Researcher: How does an antibody grip a surface that mixes many acidic side chains with exposed hydrophobic ones? That is the problem at this site on a Knr4/Smi1-like domain-containing protein from Kribbella.

The target sequence is MERSVEESWNLITGWLEQHLPAAHQALEPPASPAAVEAVREAVGRPLPPDLLAWLNLSDGIKQATVFGNLLPPFYSPLACEHMLSRYRMMRHVYADMPAEDADKPAGSYSFVWLDSFVPLAASGTDVDLFVDLRDGDLHGCIDELDATEGSSGPLWPSTAVMLSQVADAFVLGKPIEQVYRSGDTDEYLPCVEDGRLSWQPPADRCL

The starting antibody Fv is VH: DVQLQESGPSLVKPSQTLSLTCSVTGDFISMFSLSWIRKFPGNRLEYMGYVKRRGSPHYNPSLKSRISITRDTSKNQYYLDLNSVTTEDTATYYCANPGSGYWGQGTLVTVSA VL: DIVLTQSPATLSVTPGNSVSLSCRASQSVDKFLHWYQQKSHESPRLLIKFAEYLQSGIPSRFSGSGSGTDFTLSINSVETEDFGMYFCQQRFGEPLTFGGGTKLEIK

This is the structural model for those sequences.
Amino acid sequence: MERSVEESWNLITGWLEQHLPAAHQALEPPASPAAVEAVREAVGRPLPPDLLAWLNLSDGIKQATVFGNLLPPFYSPLACEHMLSRYRMMRHVYADMPAEDADKPAGSYSFVWLDSFVPLAASGTDVDLFVDLRDGDLHGCIDELDATEGSSGPLWPSTAVMLSQVADAFVLGKPIEQVYRSGDTDEYLPCVEDGRLSWQPPADRCL
Amino acid sequence: DVQLQESGPSLVKPSQTLSLTCSVTGDFISMFSLSWIRKFPGNRLEYMGYVKRRGSPHYNPSLKSRISITRDTSKNQYYLDLNSVTTEDTATYYCANPGSGYWGQGTLVTVSA
Amino acid sequence: DIVLTQSPATLSVTPGNSVSLSCRASQSVDKFLHWYQQKSHESPRLLIKFAEYLQSGIPSRFSGSGSGTDFTLSINSVETEDFGMYFCQQRFGEPLTFGGGTKLEIK
């Protein structure tokens, strides 16, 4: 693990204060203990310590029209109330499908939104990020689920690594590389367009 | 926001190839898939196929022998080629990510001699 | 292919009244059904995802229900801007398919 969640978040918020002050002002306060507990109770599993650490620093992004997208390529972290409503929706949508991959290790393919998937971020597309709470070496990894194709990751081994990479991209200009189960790759650097945060390939960056 | 815009000829002769371009502006570089959908006279919609940022395209089997969907990520463009067209291919053609609610304005293509 | 049959083909209604539009699938699509509105000279507009989840910016007078093969789009107290075509689309099986549409028109 490269940095703690708190260390990464301090770098991220410091960069935002300098380069995107409107986004910095739009950051949410810590999630309430009641909001965090509601998500945990619905999922029925302990939430990973690094996710909890992040929620104790900031409760997602509620003003995406001001902020833009904190996570590549166009994901905006969900506040706990939206994690909860998204979890209930996904479990309802997938209720009648066989959970064939429920017993496979975290990071394995799944077409179905399993009860072990905690919503993390939304995109405005048919793809959402989730934290995979299945057992195994990649317990707590970050993956994405496409409603048509299923999961394509894992994209990051943990929330802490994901945030450390965002911090590196901001502070050091180091591209975030996404490597998919297929073996395909993408790279991203942050971009500021009309005062909002976005992510672009290195060749198309606007910073 | 993402904006999609179809471009290409409005008139194509039978037996030729219909070629359209979808140009993407805004945050689309990250869009997970791009679909081609056409609307025939009489309001019938047909899902023609789609392609993701990565991987092979998926085609409607009814068009499989005639259709090609490709992309150029450096230009943020997606392409539709439909070979051996007939007057029955006259339709308004849309590029879209319909599950996300992003649709182009559509372009009417007429196939006639 | 999964065939979606929409009924009625045309529905005439006086503004202020409520209506229901039907979409029936030839085989189960679970909850993987979306509803679109298309007004004259416009692109389709996504109203509802996954049978019942109203999209941001869509008025609350729209609602959806159903699972499996039988789906309903309801409009409570139809307004004049609601007239146009309504399509259902399934995203459960390839190829993805649309219903034939229901035209909602002023009575």
């Amino acid at each position: 693990m490269e940095r703690s969640v708190e260390e990464s978040w301090n770098l991220i918020t410091g960069w935002l204060e300098q380069h995107l002050p409107a986004a910095h002002q739009a950051l949410e306060p810590p999630a309430s203990p009641a909001a965090v507990e509601a998500v945990r109770e619905a999922v029925g599993r302990p939430l990973p310590p690094d996710l909890l650490a992040w929620l104790n620093l900031s409760d997602g992004i509620k003003q995406a029209t001001v902020f833009g997208n904190l996570l590549p390529p166009f994901y905006s972290p969900l506040a706990c109330e939206h994690m909860l409503s998204r979890y209930r929706m996904m479990r309802h949508v997938y209720a009648d499908m066989p959970a064939e991959d429920a017993d496979k290790p975290a990071g394995s393919y799944s077409f179905v939104w399993l009860d072990s998937f905690v919503p993390l971020a939304a995109s405005g597309t048919d793809v959402d990020l989730f934290v995979d709470l299945r057992d195994g070496d990649l317990h707590g990894c970050i993956d994405e689920l496409d409603a048509t194709e299923g999961s394509s990751g894992p994209l990051w081994p943990s929330t802490a690594v994901m945030l450390s990479q965002v911090a590196d991209a901001f502070v050091l200009g180091k591209p975030i590389e996404q490597v998919y189960r297929s073996g395909d790759t993408d790279e991203y650097l942050p971009c500021v367009e009309d005062g909002r945060l976005s992510w672009q390939p290195p060749a198309d960056r606007c910073l | 926001d993402v904006q999609l815009q179809e471009s290409g000829p409005s008139l194509v002769k039978p037996s030729q190839t219909l070629s359209l371009t979808c140009s993407v502006t805004g945050d689309f570089i990250s869009m997970f898939s791009l679909s081609w959908i056409r609307k025939f006279p009489g309001n019938r919609l047909e899902y023609m196929g789609y392609v993701k940022r990565r991987g092979s395209p998926h085609y409607n089997p009814s068009l499989k022998s005639r259709i090609s969907i490709t992309r150029d990520t450096s230009k943020n463009q997606y392409y539709l080629d439909l070979n051996s067209v007939t007057t029955e291919d006259t339709a308004t053609y849309y590029c879209a990510n319909p599950g996300s609610g992003y649709w182009g304005q559509g372009t009417l293509v007429t196939v006639s001699a | 292919d999964i065939v979606l049959t929409q009924s009625p083909a045309t529905l005439s209604v006086t503004p202020g009244n409520s209506v229901s539009l039907s979409c029936r699938a030839s085989q189960s699509v679970d909850k993987f059904l979306h509803w679109y509105q298309q007004k004259s000279h416009e692109s389709p507009r996504l109203l509802i995802k996954f049978a019942e989840y109203l999209q941001s910016g869509i008025p609350s007078r729209f609602s959806g229900s159903g699972s499996g093969t039988d789906f309903t789009l309801s409009i409570n107290s139809v307004e004049t801007e609601d007239f146009g075509m309504y399509f259902c689309q399934q995203r459960f099986g390839e190829p993805l398919t649309f219903g034939g549409g229901t035209k909602l028109e002023i009575k």

Modeller: Burying a carboxylate costs water contacts that a charged or hydrogen-bonding partner must repay, while hydrophobic patches need a close fit. All structures and outcomes here are computational predictions, presumably reasonable guesses but not measured results. Numbering runs sequentially along each chain, and each step is compared with the parent, the best design so far.

Researcher: What does heavy S30T/S100N with light R91S do?

Modeller: It ranks lower. Light R91, in CDR-L3, has a salt bridge to target D126 and a hydrogen bond to T148, and serine keeps neither. Heavy T30 trades target F74 for a hydrogen bond to Q200, and heavy N100 bonds to the target's G124 backbone. The lost charge pair may outweigh these, though no substitution is isolated.

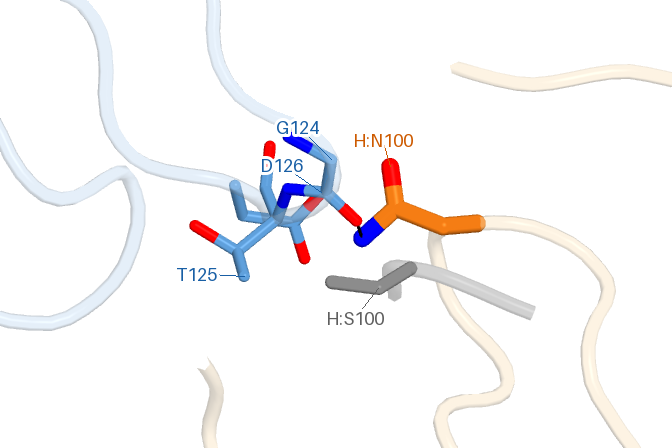
Heavy S100N near target G124, T125 and D126, with the old side chain gray, the new one orange and the target blue. In every panel, a dashed line is a polar contact in that particular model; the discussion ignores those that don't recur across predictions.

Researcher: And heavy R53Y, in CDR-H2?

Modeller: That is a poorer predicted binder. Tyrosine rests against target F74 and hydrogen-bonds to E144, but gives up arginine's bonds to D186 and Y188. Heavy R54 also loses target D186, so two salt bridges go, probably too high a price in this parent.

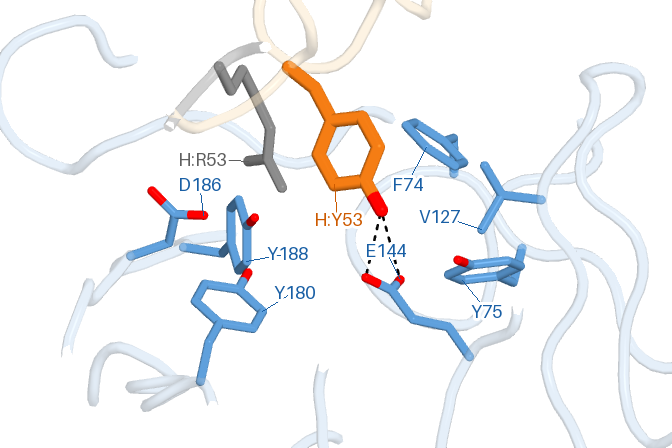
Heavy R53Y among target F74, E144, D186 and Y188.

Researcher: What about heavy S30T/F32Y with light Y53L?

Modeller: It ranks far lower. In CDR-H1, heavy 30 leaves target F74, and heavy 32 shifts from V127 and D146 to T125. Light Y53, in CDR-L2, covers target M89, H92 and V93 on a helix, whereas leucine reaches only M89. Reduced packing by both chains is a plausible cause.

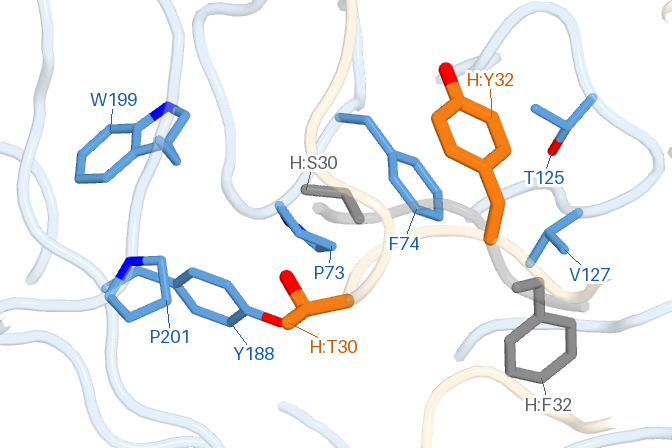
Heavy F32Y and S30T near target F74, T125 and V127.

Researcher: How does heavy K52Y/R54Y with light Y53L fare?

Modeller: It is a much poorer predicted binder, and the model cannot place it reliably. In the parent, heavy K52 pairs with target D146, and heavy R54 with E144 and D186. Removing two cations from an acidic patch may hurt, but without a trustworthy pose that is conjecture.

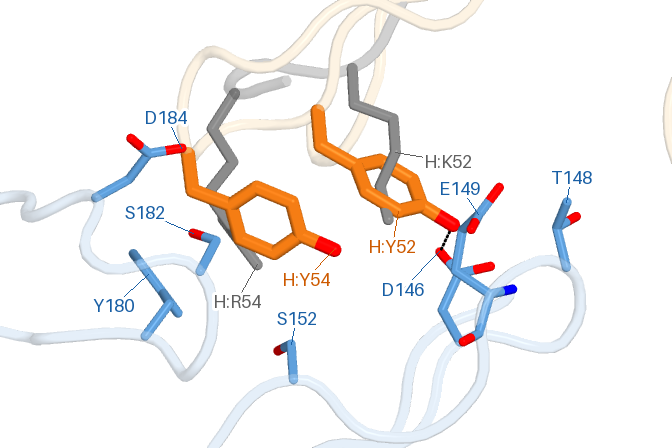
Heavy R54Y and K52Y near target D146, E149, Y180 and D184.

Researcher: Take heavy F32Y/Y50N/S100L.

Modeller: The design ranks far lower, with no dependable binding pose. The substitutions span all three heavy loops, altering contacts of heavy F32 with target V127 and D146, heavy Y50 with E149, and heavy S100 with T125. Which matters most is unresolved.

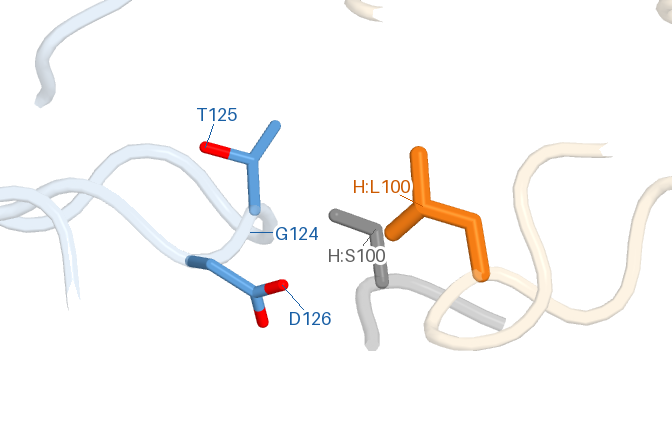
Heavy S100L beside target G124, T125 and D126.

Researcher: What happens with light D30A, in CDR-L1?

Modeller: It is a better predicted binder and becomes the parent. The aspartate only grazes target D96 and M97, and alanine makes no stable contact. Removing a negative charge beside target D96 probably relieves repulsion, and framework residue light S67 now hydrogen-bonds to that acid.

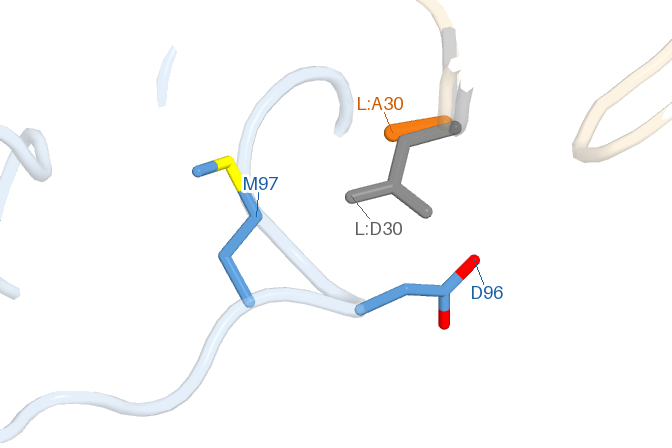
Light D30A beside target D96 and M97.

Researcher: And heavy G99L/S100D with light Y53H?

Modeller: This ranks lower. In CDR-H3, heavy L99 presses against target D126, while heavy D100 loses serine's hydrogen bond to the target's G124 backbone and brings negative charge nearby. Light R91 loses its bridge to target D126, and light H53 keeps only M89 on the helix. Any of these could contribute.

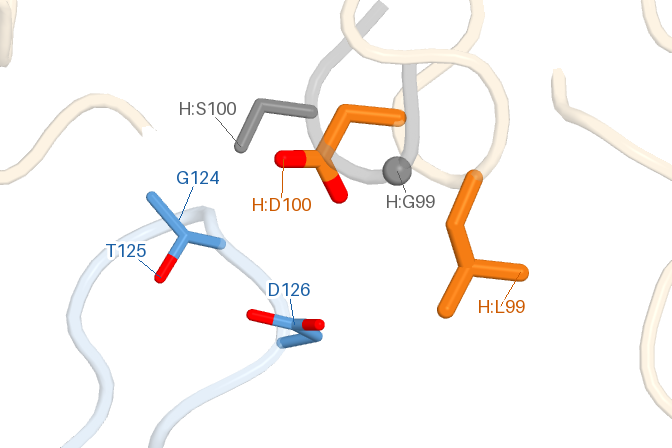
Heavy S100D and G99L near target G124, T125 and D126.

Researcher: What does heavy S33T do?

Modeller: It ranks about level, so the parent stays. Neither side chain at this CDR-H1 position holds a target contact, so the extra methyl group presumably has little to act on.

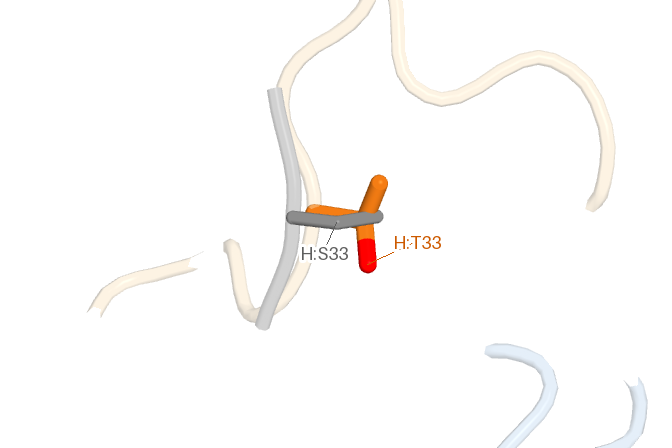
Heavy S33T, with no target residue close enough to draw.

Researcher: How about heavy R53Y/S56R with light K31R?

Modeller: This is a better predicted binder, and all three carry forward. Light R31, in CDR-L1, keeps lysine's packing on target H92 and V93, and adds a hydrogen bond to the H92 backbone and a salt bridge to D96. Its branched guanidinium suits several partners. Heavy R56, in CDR-H2, has no firm contact here. Heavy R53 has none in this parent either, so tyrosine gains target F74 and E144 cheaply, which may explain the contrast with its earlier result. The credit cannot be divided.

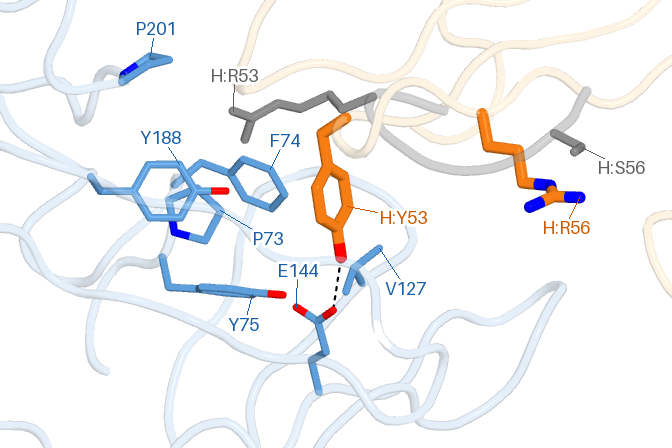
Heavy R53Y and S56R near target P73, F74, V127 and E144.

Researcher: What about light Y53E?

Modeller: It ranks far lower. Glutamate keeps target M89 but loses H92 and V93. As the only substitution, it shows that this position matters, probably because a broad ring covers the helix in a way a small charged group cannot.

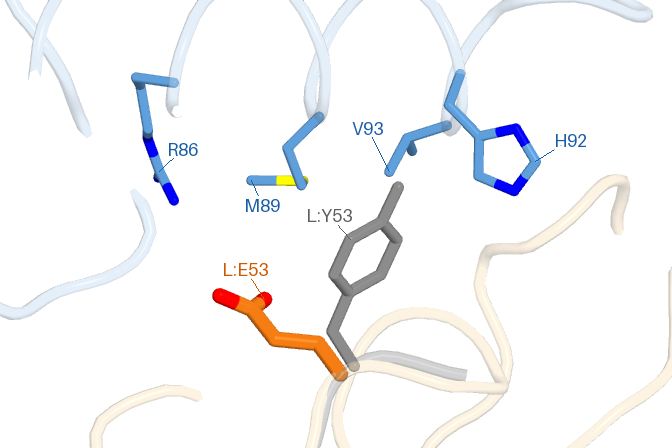
Light Y53E beside target M89, H92 and V93.

Researcher: And heavy S33T/K52S/G99Y?

Modeller: It ranks higher and is the new parent. Heavy S52 gives up the salt bridge to target D146, heavy Y99 merely brushes D126 and T148, and heavy T33 stays out of contact. The gains lie elsewhere: heavy Y50 packs against target T148, and heavy Y53 against V127 and E144. Perhaps the smaller serine lets CDR-H2 settle closer, but the direct contacts do not explain the gain.

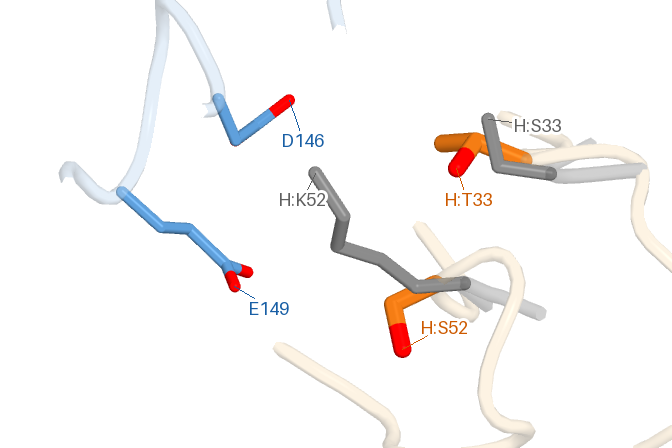
Heavy K52S and S33T, with target D146 and E149.

Researcher: What comes of heavy F28S/S30F/R56L?

Modeller: The ranking is essentially unchanged, and the parent stays. Heavy 28 and 30 make at most glancing contacts before and after. Heavy R56 bridges to target D184 in this parent, and leucine loses that, so the pair seems dispensable unless something offsets it.

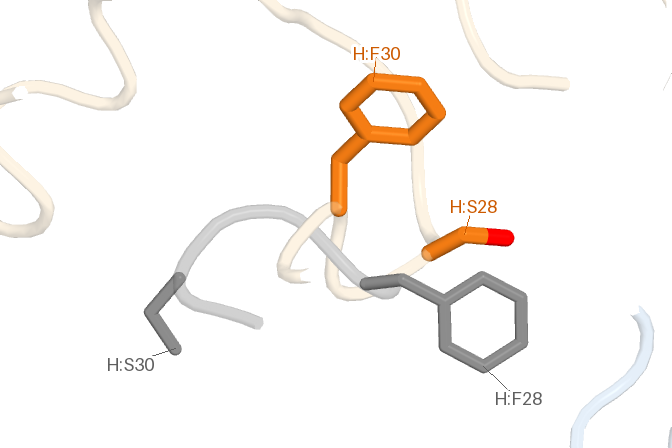
Heavy F28S and S30F, with the old binder laid onto the new pose and no target residue close enough to draw.

Researcher: How does heavy R56K with light F32N/Y53F do?

Modeller: It is a far poorer predicted binder. Light F32, in CDR-L1, nestles among target V93, Y94, M97, F111 and A147, and the small, polar asparagine abandons nearly all of that. Light F53 keeps tyrosine's helix contacts, while heavy K56 loses the bridge to target D184, and framework light K49 loses its bridge to D126. Light F32N is the likeliest cause, though it is not isolated.

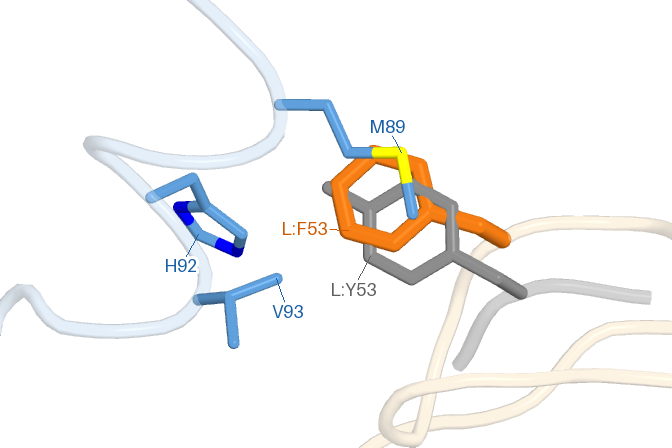
Light Y53F beside target M89, H92 and V93.

Researcher: And heavy Y53R?

Modeller: It ranks about the same, and the parent is kept. Arginine loses target P73 but still lies against F74 and V127, and turns the hydrogen bond with E144 into a salt bridge. Either side chain apparently serves in this setting.

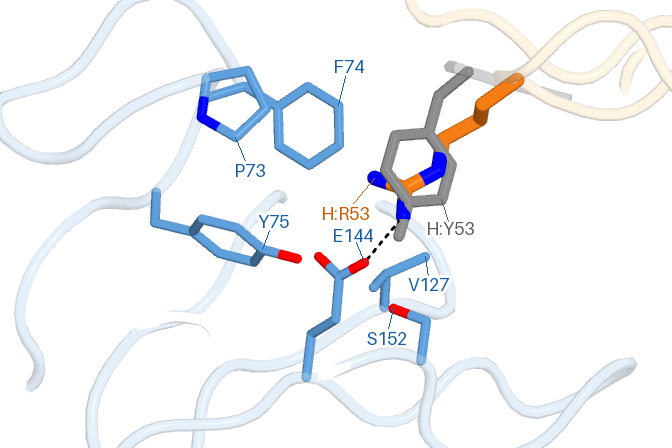
Heavy Y53R among target P73, F74, V127 and E144.

Researcher: Which design comes out best overall?

Modeller: The one with heavy S33T/K52S/R53Y/S56R/G99Y and light D30A/K31R. It is a far better predicted binder than the start, with a confidently modelled interface.

Its sequence is VH: DVQLQESGPSLVKPSQTLSLTCSVTGDFISMFTLSWIRKFPGNRLEYMGYVSYRGRPHYNPSLKSRISITRDTSKNQYYLDLNSVTTEDTATYYCANPYSGYWGQGTLVTVSA VL: DIVLTQSPATLSVTPGNSVSLSCRASQSVARFLHWYQQKSHESPRLLIKFAEYLQSGIPSRFSGSGSGTDFTLSINSVETEDFGMYFCQQRFGEPLTFGGGTKLEIK

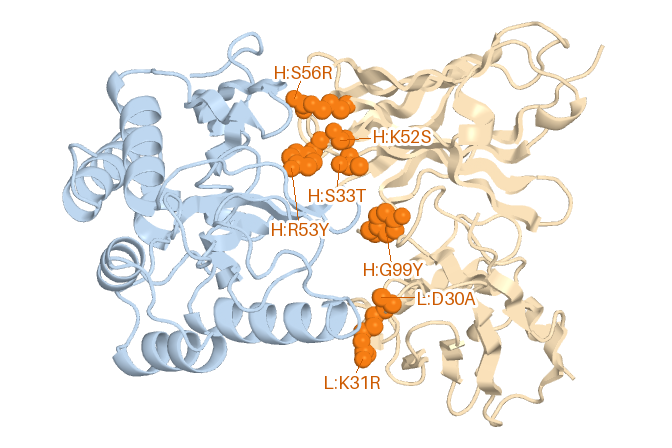
The final complex, with the target pale blue, the binder pale orange and side chains that differ from the start as orange spheres.

Researcher: So what does this target want from a binder?

Modeller: The predictions favor aromatic rings at light 53, over target M89, H92 and V93, and at light 32, against V93, Y94, M97 and F111. They favor cations at light 49 and 91 for target D126, and arginine at light 31 for D96, with a neutral residue at light 30. In the best design, heavy Y50 hydrogen-bonds to target E149 and heavy R54 pairs with E144. Heavy 53 accepts tyrosine or arginine depending on its surroundings, and heavy 52 can be small.

They disfavor acids at light 30 and 53 and, less certainly because the substitutions come in groups, shrinking light 32 or 91 or replacing serine at heavy 100.